User: The target is the bacterial glycine cleavage system H protein: MKYTEEHEWLLPDGDDLITVGITSHAAEQLGDVVFVELPEVGTEVSKDDEIVVIESVKAASDILAPLDGEIVEVNEALVDNPGKINDDPQGDAWFFKIKPADLSPMDDYMDDAGYKAFIS

The starting nanobody, numbered sequentially, is: DVQLVESGGGLVQPGGSLRLSCAASGFTFSKYVMGWFRQAPGKEREFIGAIGRSGRLIYYAVSEKGRFTISRDNSKNTLYLQMNSLRPEDTAVYYCAAKRPGIMTDEPEEYDYWGQGTLVTVSS

Predicted complex (target, then binder):
């Protein structure tokens, strides 16, 4: 599992896809999430495009595309139940799956130890 | 070293408009969330709003009534605050601030860098 400076977790899932969500740290900083806007399946994205909107009772955040690629799946359950992000951010509350144009940028993202140091 | 420099303050009549600028240097501006705060004499610092890295997501204070618009120009490393329909109670020192990438928040403690402020006076 890899992590970004924007508090995203990135999990390769075996079909050249990357599953993306936010860390427990980010979910804690947001507080109670009340709204999520997800991208459309089939959307072509470039790294750092703003593709998910999260709103909570006291804060807001974008989720940025971590890689160039195509959005192939979104977790629509989050639209009906945004609070799942607070309950299980690094499990069931994944946001989208991306098919990257090139996997090599994954090598530049943090592992678990690197991310723990980053947020300390 | 990081610098945030506000400009554009001054004296304006009630009902008038003013555009504030915040020039940034010493960091990668496009990788930071930017915010505007103000402080009237004898009051605590008040959150106005924050703007995400690309400028697409803007989070305004709950009390904000749509008179102010935040924008940014990453090619010029500059943050803006457009203030319309100004009232005497808008008289304050206005500050820009920057925080590490991520969540837009109203908590001043979360902002790493601050400008020195620019005075806006709304009076006849």
């Amino acid at each position: 599992m890899k992590y970004t400076e924007e508090h995203e977790w990135l999990l390769p899932d075996g079909d050249d896809l990357i599953t993306v969500g936010i860390t427990s740290h980010a979910a804690e900083q947001l507080g109670d999430v009340v709204f999520v806007e997800l991208p459309e399946v089939g959307t072509e994205v470039s790294k750092d495009d703003e593709i998910v909107v999260i709103e909570s009772v006291k804060a807001a955040s974008d989720i940025l595309a971590p890689l160039d690629g195509e959005i192939v799946e979104v977790n629509e359950a989050l639209v009906d139940n945004p609070g799942k992000i607070n309950d299980d951010p690094q499990g069931d509350a994944w946001f989208f799956k991306i098919k990257p144009a090139d996997l090599s940028p994954m090598d530049d993202y943090m592992d678990d130890a690197g991310y723990k140091a980053f947020i300390s | 070293d990081v610098q945030l420099v506000e400009s554009g303050g001054g004296l304006v009549q009630p009902g008038g408009s003013l555009r504030l600028s915040c020039a940034a240097s010493g960091f990668t501006f496009s990788k930071y969330v930017m915010g505007w705060f103000r402080q009237a004499p004898g009051k605590e610092r008040e959150f106005i709003g924050a703007i995400g890295r690309s400028g697409r997501l803007i989070y305004y204070a709950v009390s904000e009534k749509g008179r102010f618009t935040i924008s940014r120009d990453n090619s010029k490393n500059t943050l803006y605050l457009q203030m319309n329909s100004l009232r005497p109670e808008d008289t304050a020192v206005y500050y820009c601030a920057a925080k590490r990438p991520g969540i837009m928040t109203d908590e001043p403690e979360e902002y790493d860098y601050w400008g020195q402020g620019t005075l806006v006076t709304v009076s006849s």

Every structure and binding outcome here is computed, not measured.

The binder's Leu57 rests against the target's Val53, Ala60, Ser61 and Asp62. How should Leu57 to Ala rank against the starting design?

Model: Below it in predicted binding. No reliable bound structure emerges, probably because alanine is too short to cover that patch.

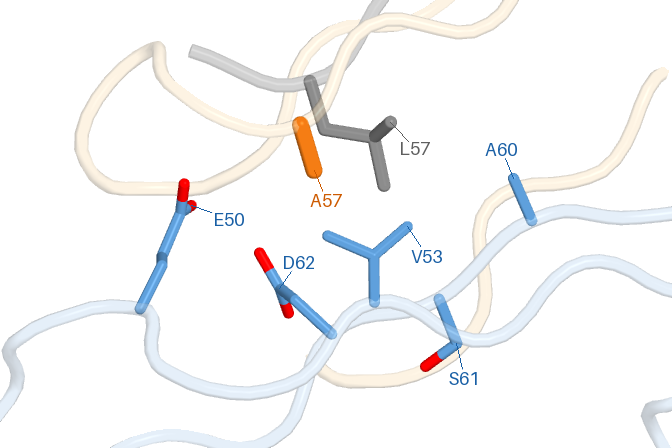
Binder Leu57 to Ala, old side chain gray and new orange, with target Val53, Ala60, Ser61 and Asp62 in blue. Here and below, any dashes link polar atoms that lie close in one sampled model; some don't hold up in repeat predictions, and the text doesn't count them.

User: The binder's Arg56 forms a salt bridge with the target's Glu50. What is Arg56 to Val expected to do to binding?

Model: Probably weaken it. The variant cannot be placed with confidence, and losing the positive charge beside that glutamate is a plausible cause.

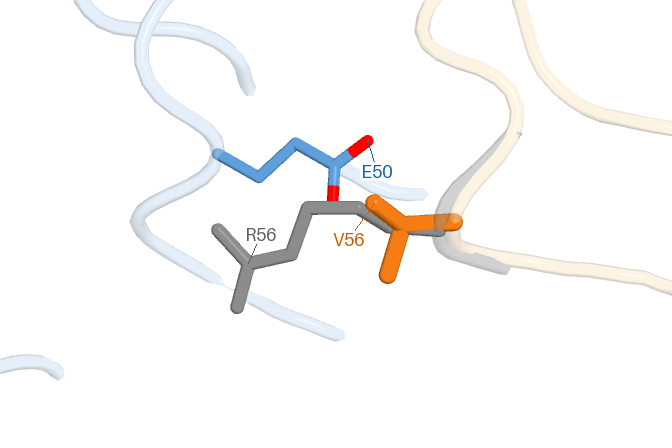
Binder Arg56 to Val, beside target Glu50.

User: The binder's Met104 lies against the target's Ala60, and their backbones hydrogen-bond. Would Met104 to Trp be expected to raise or lower binding?

Model: Lower it, most likely. No convincing complex is predicted; the rigid indole may not fit where a flexible methionine does.

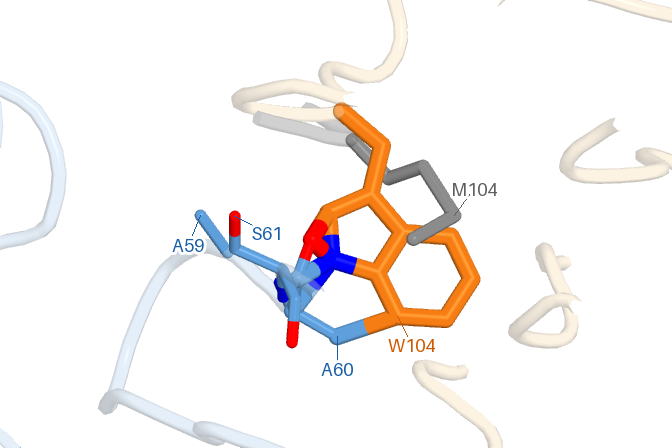
Binder Met104 to Trp, with target Ala59, Ala60 and Ser61.

User: The binder's Ile103 touches the target's helical Ala26, Gln29 and Leu30. Is the Ile103 to Ser variant predicted to outcompete the running best?

Model: No, plausibly it would lose. Its position on the target is uncertain. Small, polar serine presumably offers the helix too little nonpolar surface.

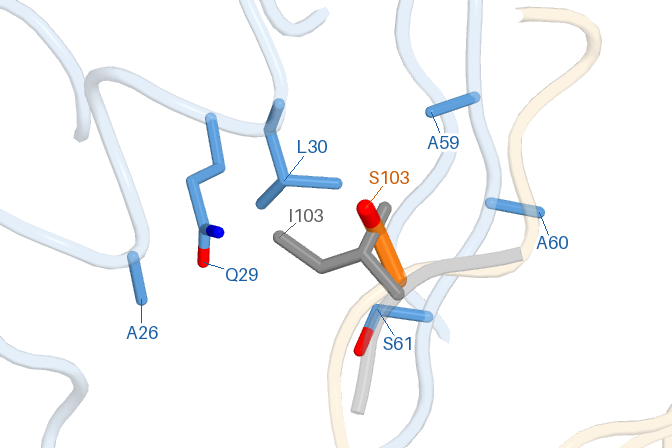
Binder Ile103 to Ser, with target Ala26, Gln29 and Leu30.

User: At that same helix contact, does Ile103 to Val improve the binder's predicted affinity?

Model: No, predicted affinity is about steady, so isoleucine stays. Valine loses the target's Ala26 but still reaches Gln29 and Leu30, which suggests a slightly smaller hydrophobic group suffices.

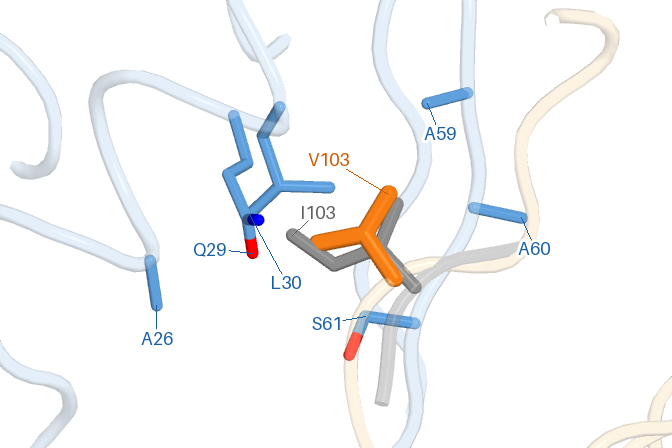
Binder Ile103 to Val, near target Ala26, Gln29 and Leu30.

User: How should Ile103 to Trp, again facing the target's helix, rank against the running best?

Model: Below it, by prediction, with no dependable binding arrangement. Tryptophan is probably too bulky, so size seems to matter here alongside hydrophobicity.

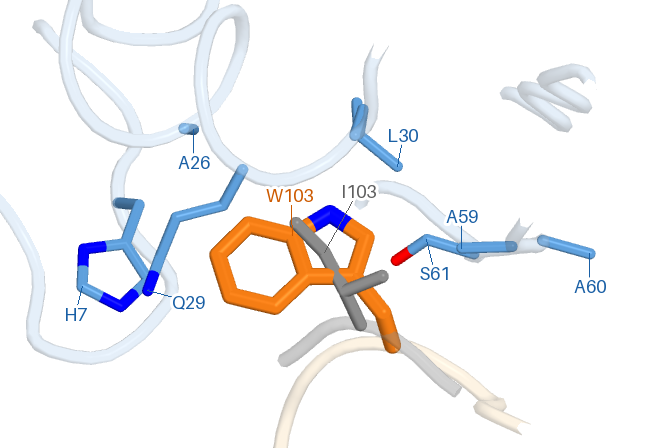
Binder Ile103 to Trp, with target His7, Ala26, Gln29 and Leu30.

User: The binder's Leu57 counts the target's Val53 and Asp62 among its contacts. What is Leu57 to Arg expected to do to binding?

Model: Probably weaken it. The model settles on no clear complex. Despite the acidic neighbor, arginine may be too long to sit against these strands.

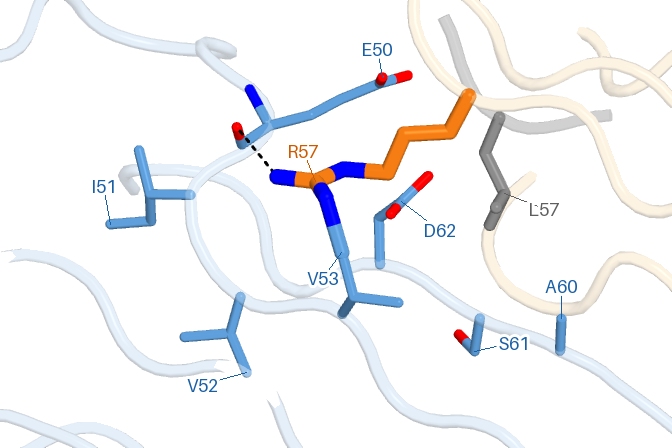
Binder Leu57 to Arg, with target Glu50, Val53 and Asp62.

User: On that same patch, would the binder's Leu57 to His be expected to raise or lower binding?

Model: Raise it, most likely, and this becomes the running best. Histidine gives up the target's Ala60 and Ser61, keeps Val53 and Asp62, and hydrogen-bonds to Glu55 and Asp62. A compact polar ring seems to suit a hydrophobic spot bordered by carboxylates.

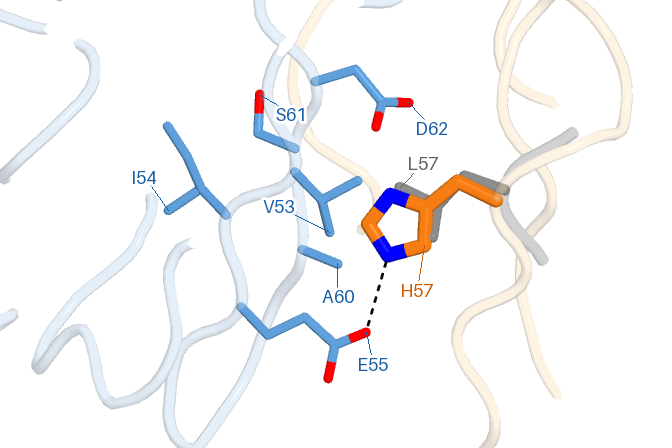
Binder Leu57 to His, with target Val53, Glu55 and Asp62.

User: The binder's Met104 now touches the target's Ser61 as well as Ala60. Is the Met104 to Leu variant predicted to outcompete the running best?

Model: No, plausibly it would lose by a wide margin. No trustworthy interface emerges. Leucine is similar in size, so its branching may be the problem.

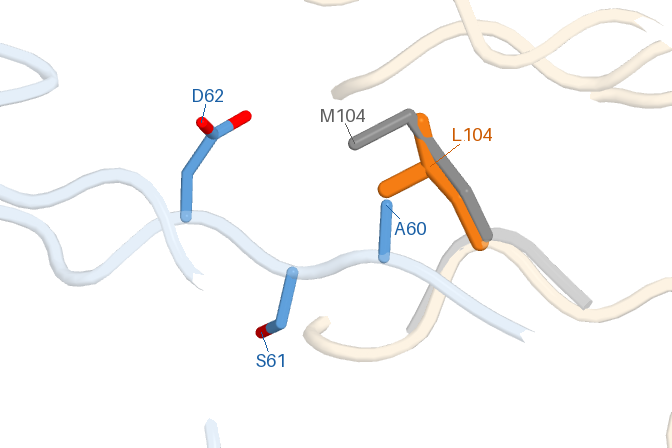
Binder Met104 to Leu, with target Ala60, Ser61 and Asp62.

User: The binder's Tyr59 covers the target's Lys58, Ala59 and Ala60 and hydrogen-bonds to the lysine's backbone. Does Tyr59 to Asn improve computed affinity?

Model: No, predicted affinity drops sharply, and the binding mode becomes unclear. Asparagine can form hydrogen bonds, but probably lacks the ring's reach and broad surface.

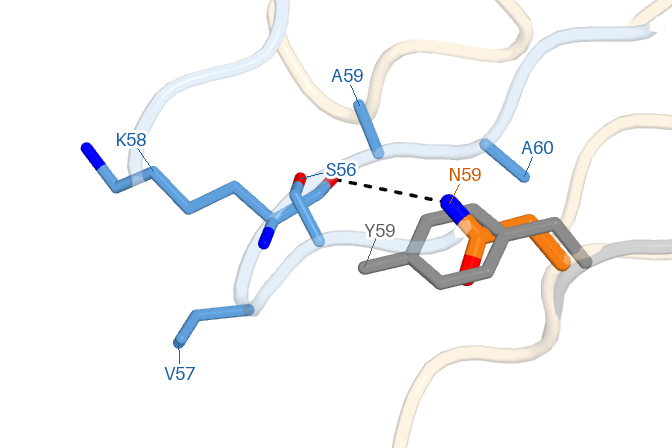
Binder Tyr59 to Asn, with target Lys58, Ala59 and Ala60.

User: In the running best, Arg56 only grazes the target's Glu50. How should Arg56 to Ile rank?

Model: Far below the running best in predicted binding, without a reliable placement. So faint a contact does not explain this. Longer-range attraction to the acidic target may matter, or the loop may tolerate beta-branched isoleucine and valine poorly.

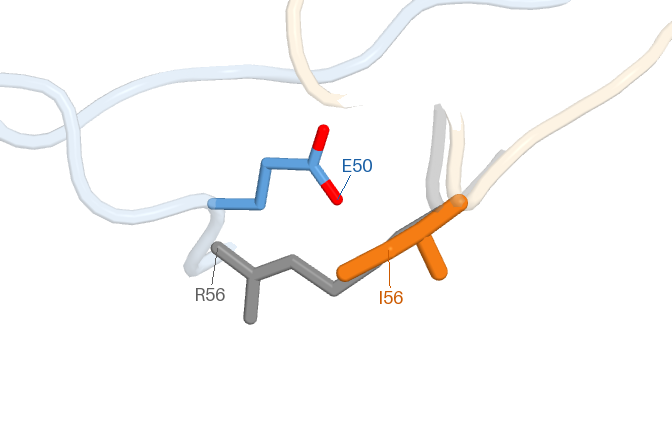
Binder Arg56 to Ile, beside target Glu50.

User: The binder's His57 touches the target's Val53 and hydrogen-bonds to its Glu55 and Asp62. What is His57 to Tyr expected to do to binding?

Model: Probably weaken it. Tyrosine keeps the target's Val53 and Glu55 and reaches Ala60, but loses Asp62. New salt bridges, from binder Arg53 to target Asp62 and binder Arg56 to target Glu37, apparently fail to compensate. The smaller ring may be better placed to engage both acids.

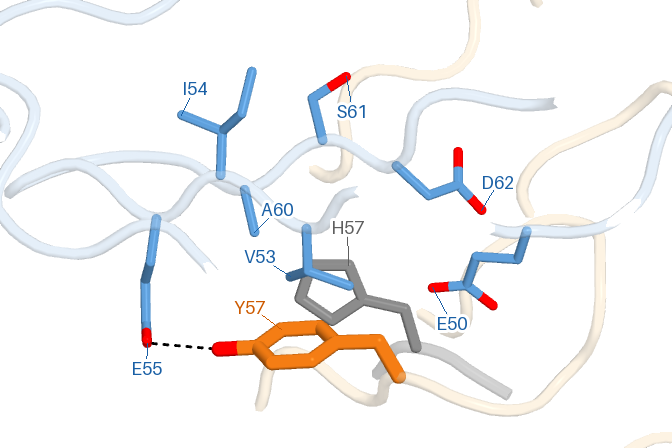
Binder His57 to Tyr, with target Val53, Glu55, Ala60 and Asp62.

User: The binder's Asp106 just brushes the target's Lys58. Would Asp106 to Ile be expected to raise or lower binding?

Model: Raise it greatly, most likely, and it joins His57 in the running best. Isoleucine lies against that lysine, and their backbones hydrogen-bond. The binder's Tyr59 gains contact with the target's Glu55 and a bond to its Ser56 backbone, while binder Ile103 and Met104 lose target Leu30 and Ser61, respectively. Packing along lysine's hydrocarbon stem may help the backbones pair.

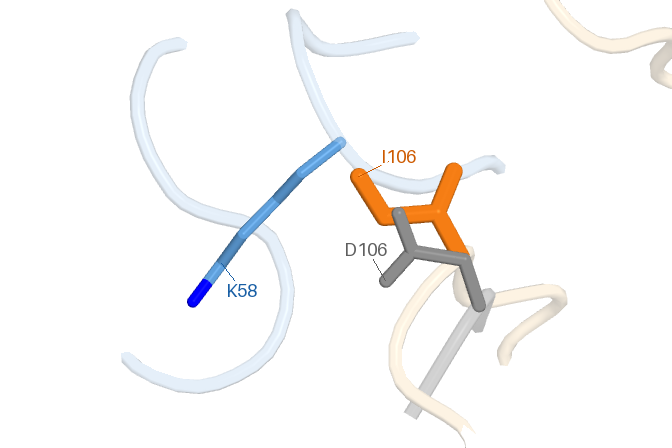
Binder Asp106 to Ile, beside target Lys58.

User: The binder's Met104 retains its packing and backbone bond with the target's Ala60. Is the Met104 to Tyr variant predicted to outcompete the running best?

Model: No, plausibly it would lose heavily. Tyrosine keeps those contacts, adds the target's Ser61 and hydrogen-bonds to its Asp62. Amid other shifts, binder Arg100 loses its salt bridge to target Glu5, and binder Pro101 leaves target His7. Accommodating the ring may displace the rest of this CDR3 loop.

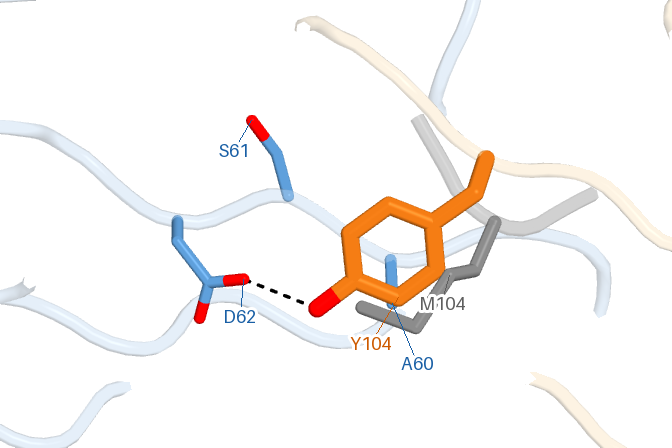
Binder Met104 to Tyr, with target Ala60, Ser61 and Asp62.

User: The binder's Ile103 now contacts only the target's Gln29. Does Ile103 to Gln improve computed affinity?

Model: No, predicted affinity falls steeply. Glutamine touches the target's Gln29 and Leu30 and hydrogen-bonds to its Ala26 and Leu30 backbones. However, binder Arg100 loses its salt bridge, and binder His57 and Pro101 lose packing against target Glu55 and Glu6. The new bonds may not repay those losses and the cost of stripping water from an amide.

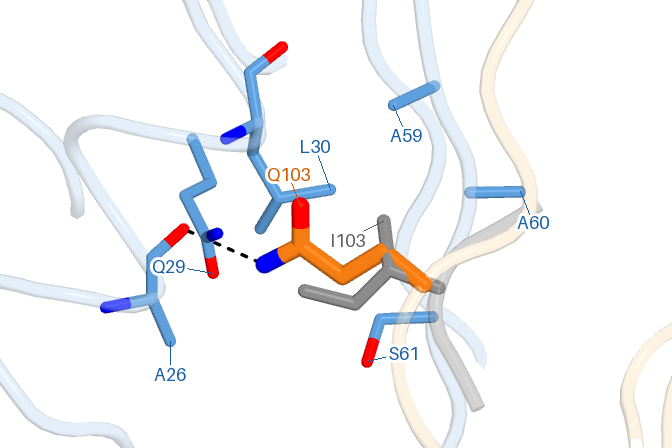
Binder Ile103 to Gln, with target Ala26, Gln29 and Leu30.

User: The binder's Ile106 holds the target's Lys58 through packing and a backbone bond. How should Ile106 to Glu rank against the running best?

Model: Below it, by prediction. Glutamate hardly contacts the lysine, and the shifts that accompanied isoleucine reverse. With aspartate also faring worse, nonpolar packing seems more useful here than an opposite charge.

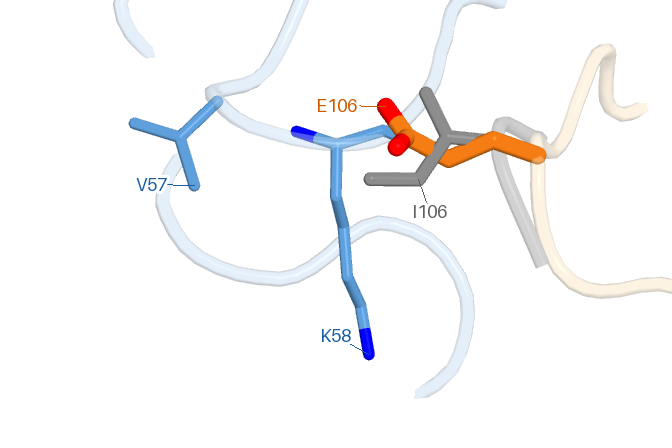
Binder Ile106 to Glu, with target Val57 and Lys58.

User: Which design is best overall, and what does this target want?

Model: The design with Leu57 to His and Asp106 to Ile, predicted to bind far better than the start: DVQLVESGGGLVQPGGSLRLSCAASGFTFSKYVMGWFRQAPGKEREFIGAIGRSGRHIYYAVSEKGRFTISRDNSKNTLYLQMNSLRPEDTAVYYCAAKRPGIMTIEPEEYDYWGQGTLVTVSS

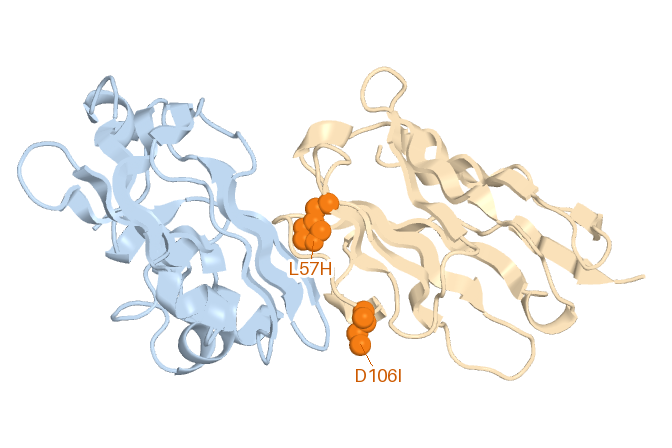
The final complex, target pale blue and binder pale orange, with changed side chains as orange spheres.

The predictions favor a binder that grips the target's stretch from Val53 to Asp62. In the binder's CDR2, that means histidine at 57 to bond with two target acids, tyrosine at 59 for broad packing, and arginine retained at 56. In CDR3, they favor a modest hydrophobic residue at 103, flexible methionine at 104 and isoleucine at 106, the last two pairing with the target's backbone. Binder Arg53, Arg100 and Glu107 form salt bridges with target Glu6, Glu5 and Lys58, respectively, though no variant changes them.

In the binder, the predictions disfavor beta-branched residues at 56, tiny or long ones at 57, asparagine at 59, polar or bulky ones at 103, branched or aromatic ones at 104, and acids at 106. Extra local contacts can come with weaker predicted binding when others are lost elsewhere.